# Mutating a minibinder against a Sphingobium phosphatase

The target is a low molecular weight protein-tyrosine-phosphatase from Sphingobium.

Target sequence: MLISSRDRILFVCRGNFCRSPMAEGSFRNEMRRKGLVANCDSAGTNTRIWGEEPDARAQWVAQRNFADISGQMSRSVCRSDFTRFTLILAMDRSNIADLQDIAPPEATARICLLLDVTPRLKGVEIRDPFGGTIDDFSKAWRLIEEGTQHLAREFGAAAGF

Starting binder sequence: MSKPMKLAESIQITINELYEIMKDDPEYRRKLNRLAKLFKRFLKEVLARGGDEDDEDDIEYFKGIMENLLILLAMYMKKKASQ

This is the structural model for those sequences.
């Protein structure tokens, strides 16, 4: 997949409560390590309560990995997301299906799985950890990090060499 | 005025009222601030497209914001009733 330094990224899961907040935080962290500005956000395909901070377990896992996501707020995907962002990265295939149903006729964003950006993990989904334990959140974080590290490397390559 | 813009006005009025209701509760003021920020971001996007059409997606998204303001009020009232 081709990544441009001009790409604007939206990370999407179902609720914008667990996975997509971690993905946004992880990506911002990886870009900061490279001295690059992250142009990204996150949203949910079916956010139950809007304006909520991320799940406490997601915050804990992110914090242990030097990412502070406590300032994020949950929201549903809106129509303009499909033109404001160039790349929408979903956590699982049900997210992709929901995005395809929501997308307006004028949508220009590319939609795929987060891990589709990594050749080794292409097609791998990131399971919803909500009903699970802190270990499930840690496993989700490690997979997310695989994707965001590769994504940040692609941004670095586009910006430098 | 278009239906989305009429809803936006109602939302702003509701936010202002909720700030008065919740002014002495830092937890609820923070929650309200977040919803107000989401509203302002979306309103800016609607206005960038002109804001003069009765776009059904814009109407539904504003309704979502209003619903969440009402949920926040209900949660606040429950908290106060238990004190």
């Amino acid at each position: 997949m081709l990544i441009s330094s001009r790409d604007r990224i939206l990370f999407v899961c179902r609720g914008n409560f667990c996975r997509s907040p971690m993905a946004e935080g992880s990506f911002r962290n990886e870009m900061r390590r490279k001295g690059l500005v992250a142009n990204c956000d996150s949203a949910g395909t079916n956010t139950r309560i809007w304006g909520e901070e991320p799940d406490a377990r997601a915050q804990w896992v992110a914090q242990r990995n030097f990412a502070d996501i406590s300032g994020q707020m949950s929201r549903s995907v809106c129509r303009s997301d499909f033109t404001r962002f160039t790349l929408i990265l979903a956590m699982d295939r049900s997210n992709i299906a929901d995005l395809q149903d929501i997308a307006p006729p004028e949508a220009t964003a590319r939609i795929c799985l987060l891990l589709d950006v990594t050749p080794r993990l292409k097609g791998v989904e990131i399971r919803d950890p909500f009903g699970g334990t802190i270990d499930d959140f840690s496993k989700a974080w490690r997979l997310i990090e695989e994707g965001t590290q590769h994504l940040a490397r692609e941004f670095g390559a586009a910006a430098g060499f | 005025m278009s239906k989305p813009m009429k809803l936006a006005e109602s939302i702003q009025i509701t936010i202002n009222e909720l700030y008065e209701i919740m002014k002495d509760d830092p937890e609820y003021r923070r929650k309200l601030n977040r919803l107000a920020k989401l509203f302002k971001r979306f309103l800016k996007e609607v206005l960038a497209r002109g804001g003069d059409e009765d776009d059904e997606d814009d109407i539904e998204y504003f309704k979502g914001i209003m619903e969440n303001l009402l949920i926040l009020l209900a949660m606040y009232m429950k908290k106060k009733a238990s004190q």

Every structure and binding effect described here is computed rather than measured.

## Arg41 to Tyr and Asp55 to Pro

If Arg41 to Tyr and Asp55 to Pro are introduced into the binder, binding is predicted to weaken sharply. In the baseline, the best design so far, Arg41 on helix 2 forms a salt bridge with target Asp41 and rests against target Met73, though near the like charge of target Arg75. Asp55, in a loop, pairs with target Arg79. Neither replacement can form a salt bridge, but the variant has no reliable placement to show which change matters.

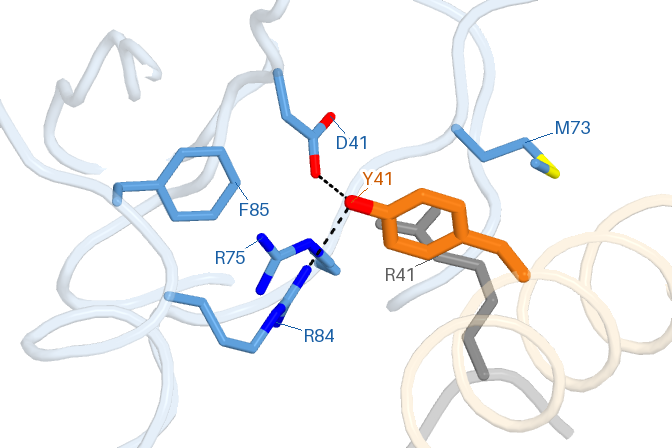
Arg41 to Tyr near target Asp41, Met73 and Arg75, with the old side chain gray, the new one orange and target residues blue. The close-ups each come from a single predicted structure, whose polar contacts are dashed; some don't hold up in repeat predictions, and the text doesn't count them.

## Arg41 to Phe and Gly64 to Asn

The variant with Arg41 to Phe and Gly64 to Asn is predicted to bind less strongly. Phe removes the charge at 41, while Asn adds a side chain on helix 3 where Gly64 just grazes target Trp50. The complex is too uncertain to blame either.

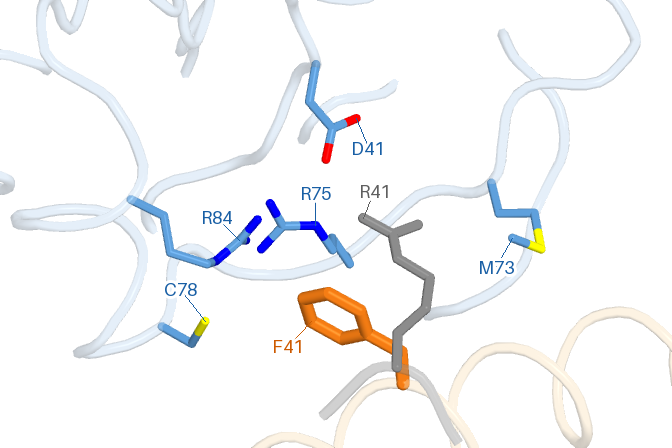
Arg41 to Phe near target Asp41, Met73 and Arg75.

## Arg34 to Trp and Met75 to Phe

Comparing Arg34 to Trp plus Met75 to Phe with the baseline, the predicted advantage goes to the variant. On helix 2, Arg34 lies against target Gly51 and Met73; Trp keeps both and also reaches Trp50 and Arg75. On helix 3, Met75 has no stable partner, whereas Phe meets target Ile49. The added aromatic packing plausibly outweighs contacts lost by binder Leu35, Lys37 and Asp57. Both mutations enter the baseline.

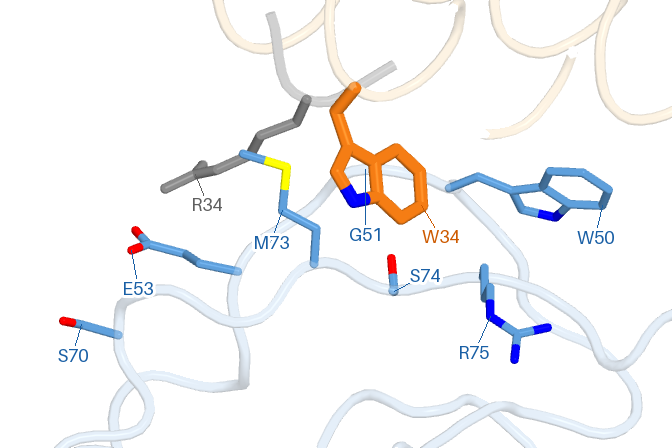
Arg34 to Trp beside target Trp50, Gly51, Met73 and Arg75.

## Gly64 to Phe

Gly64 to Phe is expected to strongly disfavor complex formation. No dependable pose remains. Since glycine already brushes target Trp50, there may be no room for a larger side chain, which would also fit the earlier Asn variant.

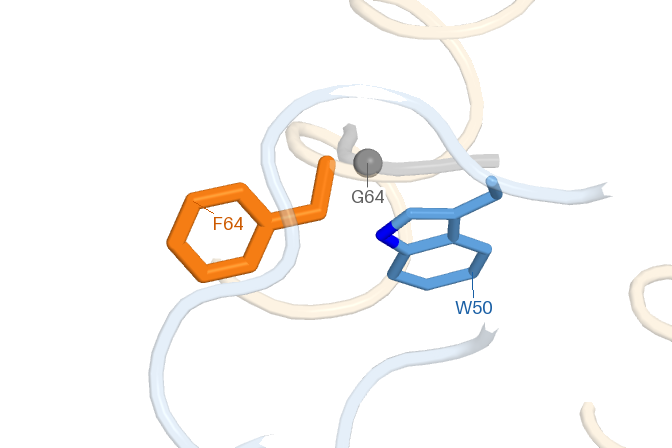
Gly64 to Phe beside target Trp50.

## Arg49 to Tyr and Asn68 to Ser

With Arg49 to Tyr and Asn68 to Ser, binding is expected to weaken. On helix 2, Tyr49 keeps the packing on target Arg79 and trades a like-charge encounter for a hydrogen bond. On helix 3, Ser68, like Asn, touches target Trp50 and hydrogen bonds to its backbone. Binder Asp57 gains a salt bridge with target Arg79, while binder Phe75 leaves target Ile49. These mostly benign changes do not readily explain the decline.

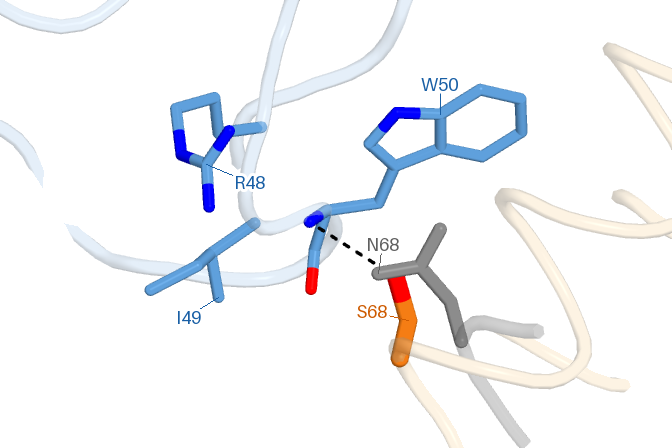
Asn68 to Ser near target Arg48, Ile49 and Trp50.

## Leu35 to Val and Ile65 to Leu

The variant carrying Leu35 to Val and Ile65 to Leu is computed to bind far less strongly, and cannot be placed with confidence. In the baseline, Leu35 on helix 2 skims target Trp50 and Ile65 on helix 3 packs against it. Both replacements remain hydrophobic but branch differently, so shape may matter around this ring.

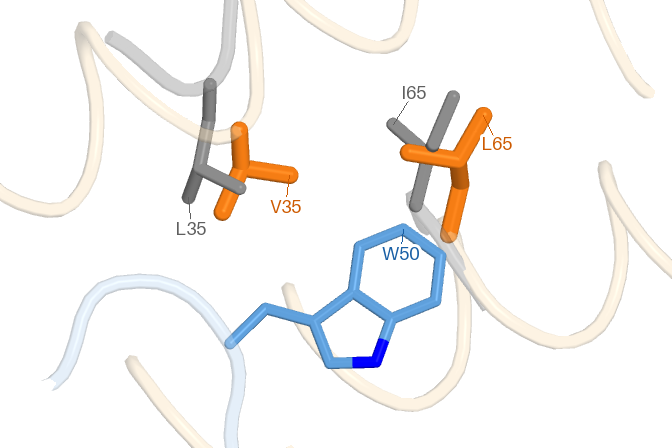
Ile65 to Leu and Leu35 to Val around target Trp50.

## Lys31 to Tyr and Asp55 to Tyr

Between Lys31 to Tyr plus Asp55 to Tyr and the baseline, the prediction heavily favors the baseline. Lys31 on helix 2 pairs with target Glu52, and Asp55 with target Arg79. Neutral tyrosines can sustain neither salt bridge, which may be why no convincing pose emerges.

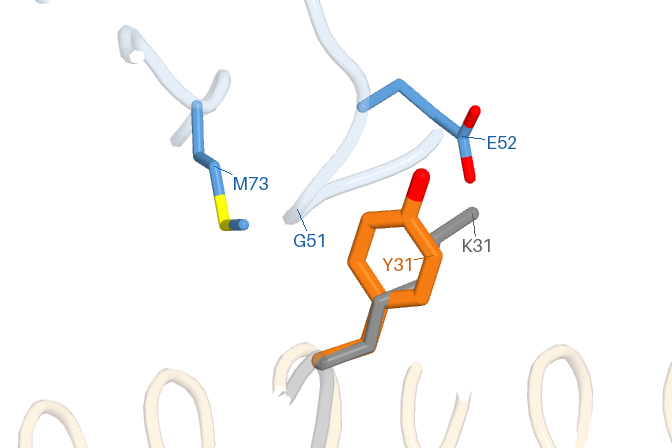
Lys31 to Tyr, laid onto the baseline pose, near target Gly51, Glu52 and Met73.

## Asp57 to Ile and Phe75 to Leu

Asp57 to Ile with Phe75 to Leu is predicted to favor complex formation. Asp57 on helix 3 has no lasting contact, whereas Ile settles against target Arg79 and Pro104. Arginine's aliphatic stem and proline's ring both suit a hydrophobic neighbor. Leu75 gives up target Ile49, and binder Leu38 loses target Arg75. Ile57 is thus the more plausible contributor, though it is not tested alone. Both mutations carry forward.

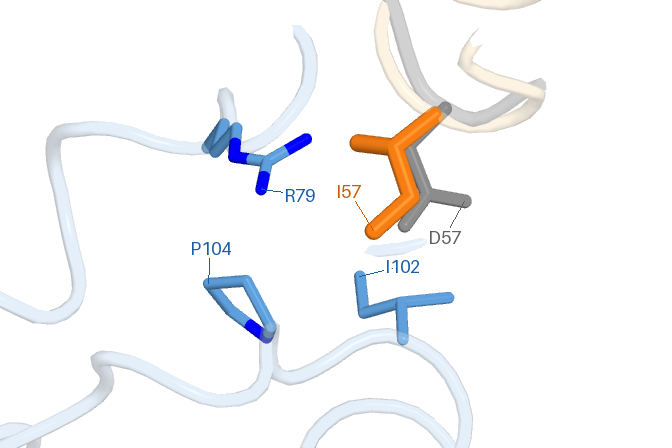
Asp57 to Ile near target Arg79, Ile102 and Pro104.

## Arg49 to Asp

If Arg49 to Asp is introduced, predicted binding falls steeply. Asp turns the like-charge pairing with target Arg79 into a salt bridge, but loses the packing on that residue and sits near the negative target Glu106. Those costs may exceed the gain: a charge reversal has to suit every neighbor.

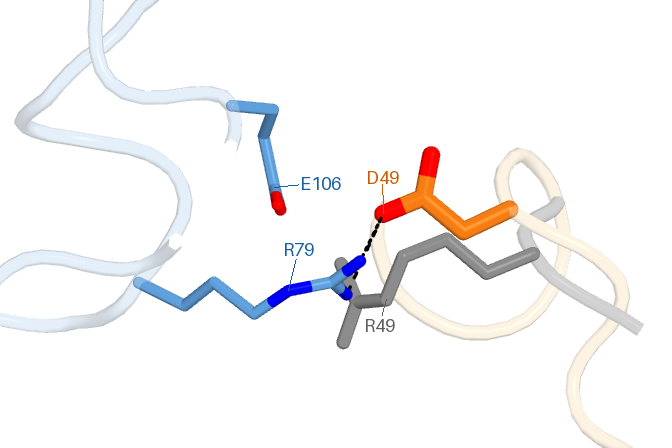
Arg49 to Asp near target Arg79 and Glu106.

## Trp34 to Ser and Ile71 to Met

The variant with Trp34 to Ser and Ile71 to Met is expected to bind much less strongly. Ser hydrogen bonds to the backbone of target Gly51 but abandons Trp's packing across Trp50, Gly51, Met73 and Arg75. On helix 3, Ile71 grazes target Arg48, while Met lies against Ile49. Binder Leu35 and Glu45 gain contacts, and Ile57 loses target Pro104. Removing the broad ring seems the likeliest cause.

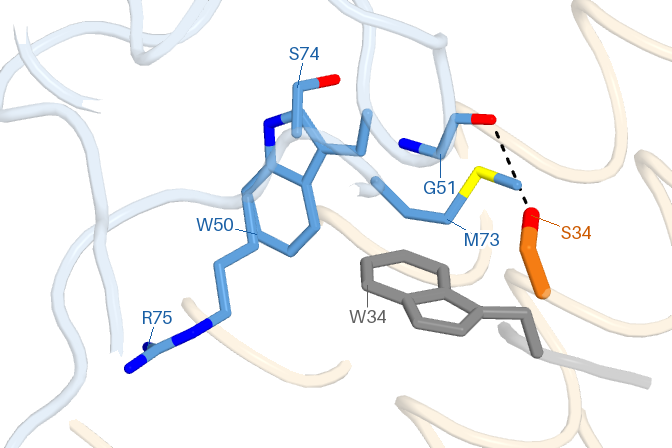
Trp34 to Ser beside target Trp50, Gly51, Met73 and Arg75.

## Leu35 to Trp and Glu45 to Gly

For Leu35 to Trp plus Glu45 to Gly against the baseline, the baseline has a large computed advantage. The variant's position is unresolved. Trp may crowd target Trp50, while Gly removes Glu45's hydrogen bond and packing with target Ser80 and could loosen helix 2.

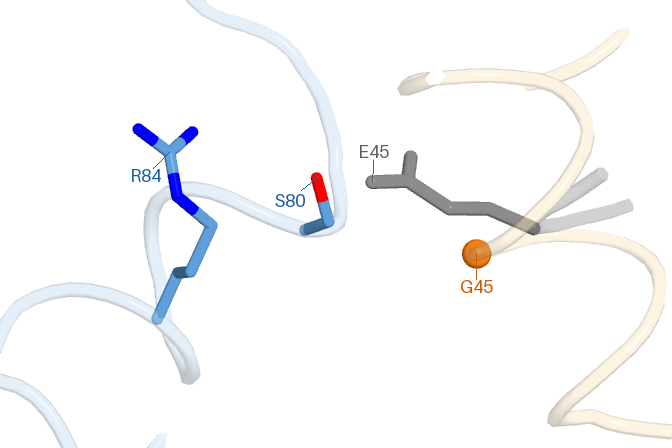
Glu45 to Gly near target Ser80 and Arg84.

## Lys31 to Ala and Asp58 to Trp

Lys31 to Ala with Asp58 to Trp is computed to disfavor complex formation by a wide margin. Ala cannot pair with target Glu52, and Trp replaces a helix 3 carboxylate that bridges to target Arg79. Without a trustworthy pose, these effects cannot be separated.

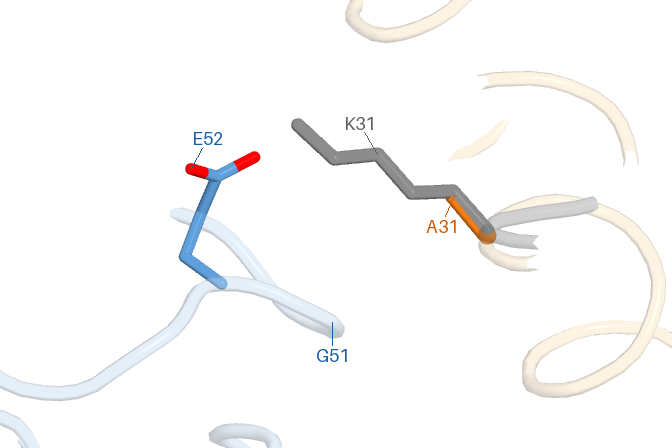
Lys31 to Ala, laid onto the baseline pose, near target Gly51 and Glu52.

## Tyr61 to Val

If Tyr61 to Val is introduced, binding is expected to weaken greatly, and no credible pose survives. From helix 3, Tyr61 spans target Trp50, Ser76, Val77 and Cys78 and hydrogen bonds to the Ser76 backbone. Val is presumably too short to cover that surface, and it has no hydroxyl.

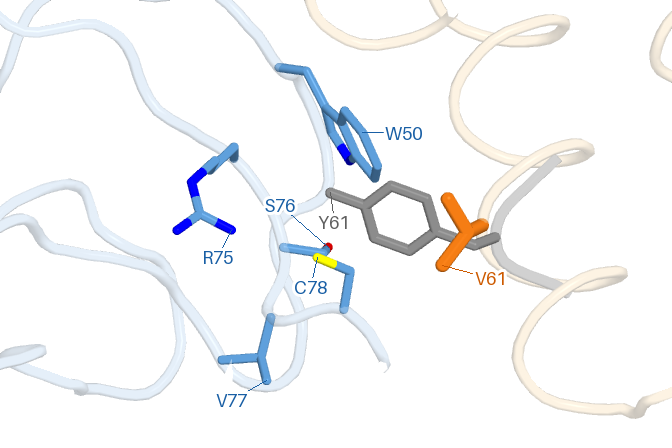
Tyr61 to Val near target Trp50, Ser76, Val77 and Cys78.

## Lys31 to His and Tyr61 to Asp

The variant with Lys31 to His and Tyr61 to Asp is predicted to bind far less strongly, with its placement in doubt. Short, mostly neutral His is a poorer partner for target Glu52. Asp puts a charge where the tyrosine ring packed, and given the Val result, losing that ring could be enough.

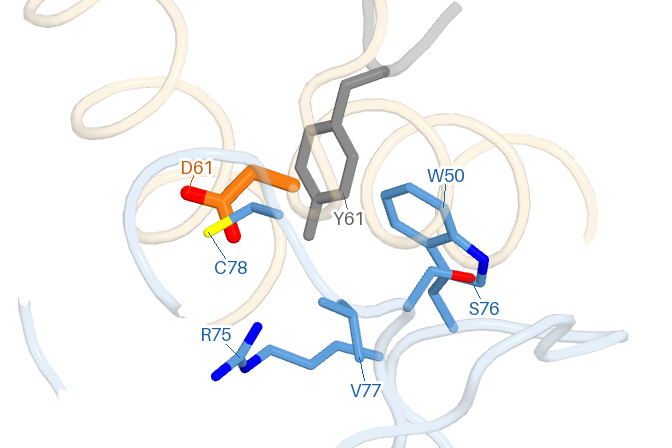
Tyr61 to Asp, laid onto the baseline pose, near target Trp50, Ser76, Val77 and Cys78.

## Arg41 to Tyr and Glu45 to Arg

Setting Arg41 to Tyr plus Glu45 to Arg against the baseline, the baseline is predicted to win by far. Binder Arg41 by now has no salt bridge and sits near target Arg75 and Arg84. Tyr removes that repulsion, but Arg45 displaces the glutamate bonded to target Ser80 and may bring positive charge back to this region. The variant yields no reliable structure to check.

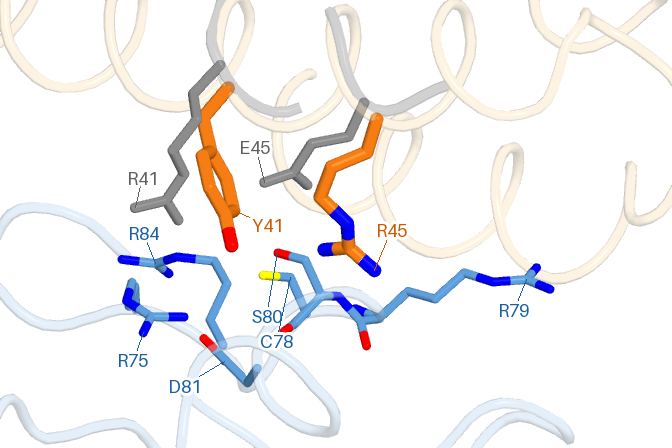
Arg41 to Tyr and Glu45 to Arg, laid onto the baseline pose, near target Arg75, Ser80 and Arg84.

## Arg41 to Glu

Arg41 to Glu is expected to strongly favor complex formation. Glu makes no persistent contact, so the gain plausibly comes from putting negative charge in place of positive near target Arg75 and Arg84. The neutral aromatics tried here offer no such attraction, and each came with another mutation.

The interface also shifts. Binder Arg30 reaches target Met73, and Trp34 hydrogen bonds to the target Ser74 backbone. Leu35 packs on target Trp50 as Trp34 leaves it, and Tyr61 releases target Ser76. The mutation is kept.

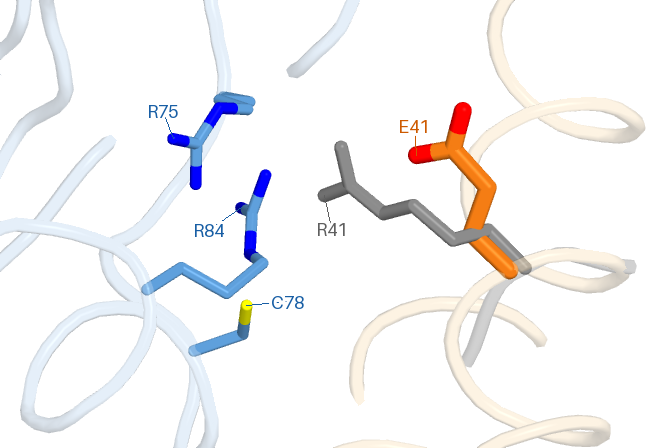
Arg41 to Glu near target Arg75, Cys78 and Arg84.

## What the target wants from a binder

The best design carries Arg34 to Trp, Arg41 to Glu, Asp57 to Ile and Met75 to Leu. It has a confidently modelled interface and is predicted to bind far better than the start.

Final binder sequence: MSKPMKLAESIQITINELYEIMKDDPEYRRKLNWLAKLFKEFLKEVLARGGDEDDEIDIEYFKGIMENLLILLALYMKKKASQ

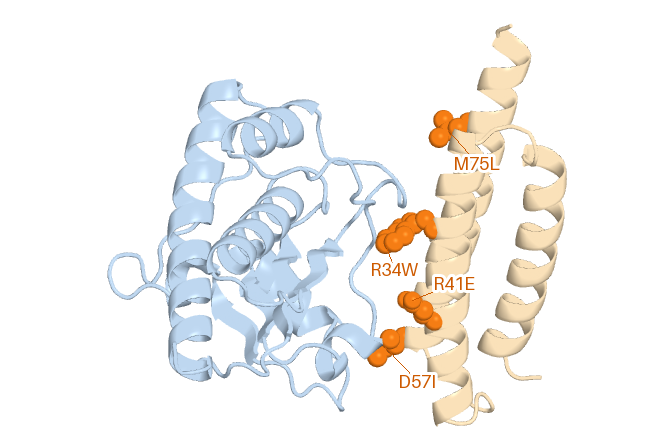
The final complex, with the target pale blue, the binder pale orange and side chains that differ from the start as orange spheres.

The predictions favor surrounding target Trp50 with binder Leu35, Leu38, Tyr61 and Ile65, while Asn68 hydrogen bonds to its backbone and position 64 stays glycine. They favor large aromatics at binder 34, across target Gly51, Met73 and Arg75, and at 61, reaching target Cys78.

Around target Arg79, the preferred mix is carboxylates at binder 55 and 58, a hydrophobic residue at 57, and Arg over Asp at 49. Glutamate suits binder 41, near the target's arginines, and 45, beside target Ser80. Lys31 is safest retained, since every variant replacing it fares worse, though always with another mutation and although its salt bridge is absent from the final model.

The predictions argue against shrinking the aromatic anchors, crowding target Trp50, placing positive charge near target Arg75 and Arg84, and trading packing for a salt bridge next to another like charge.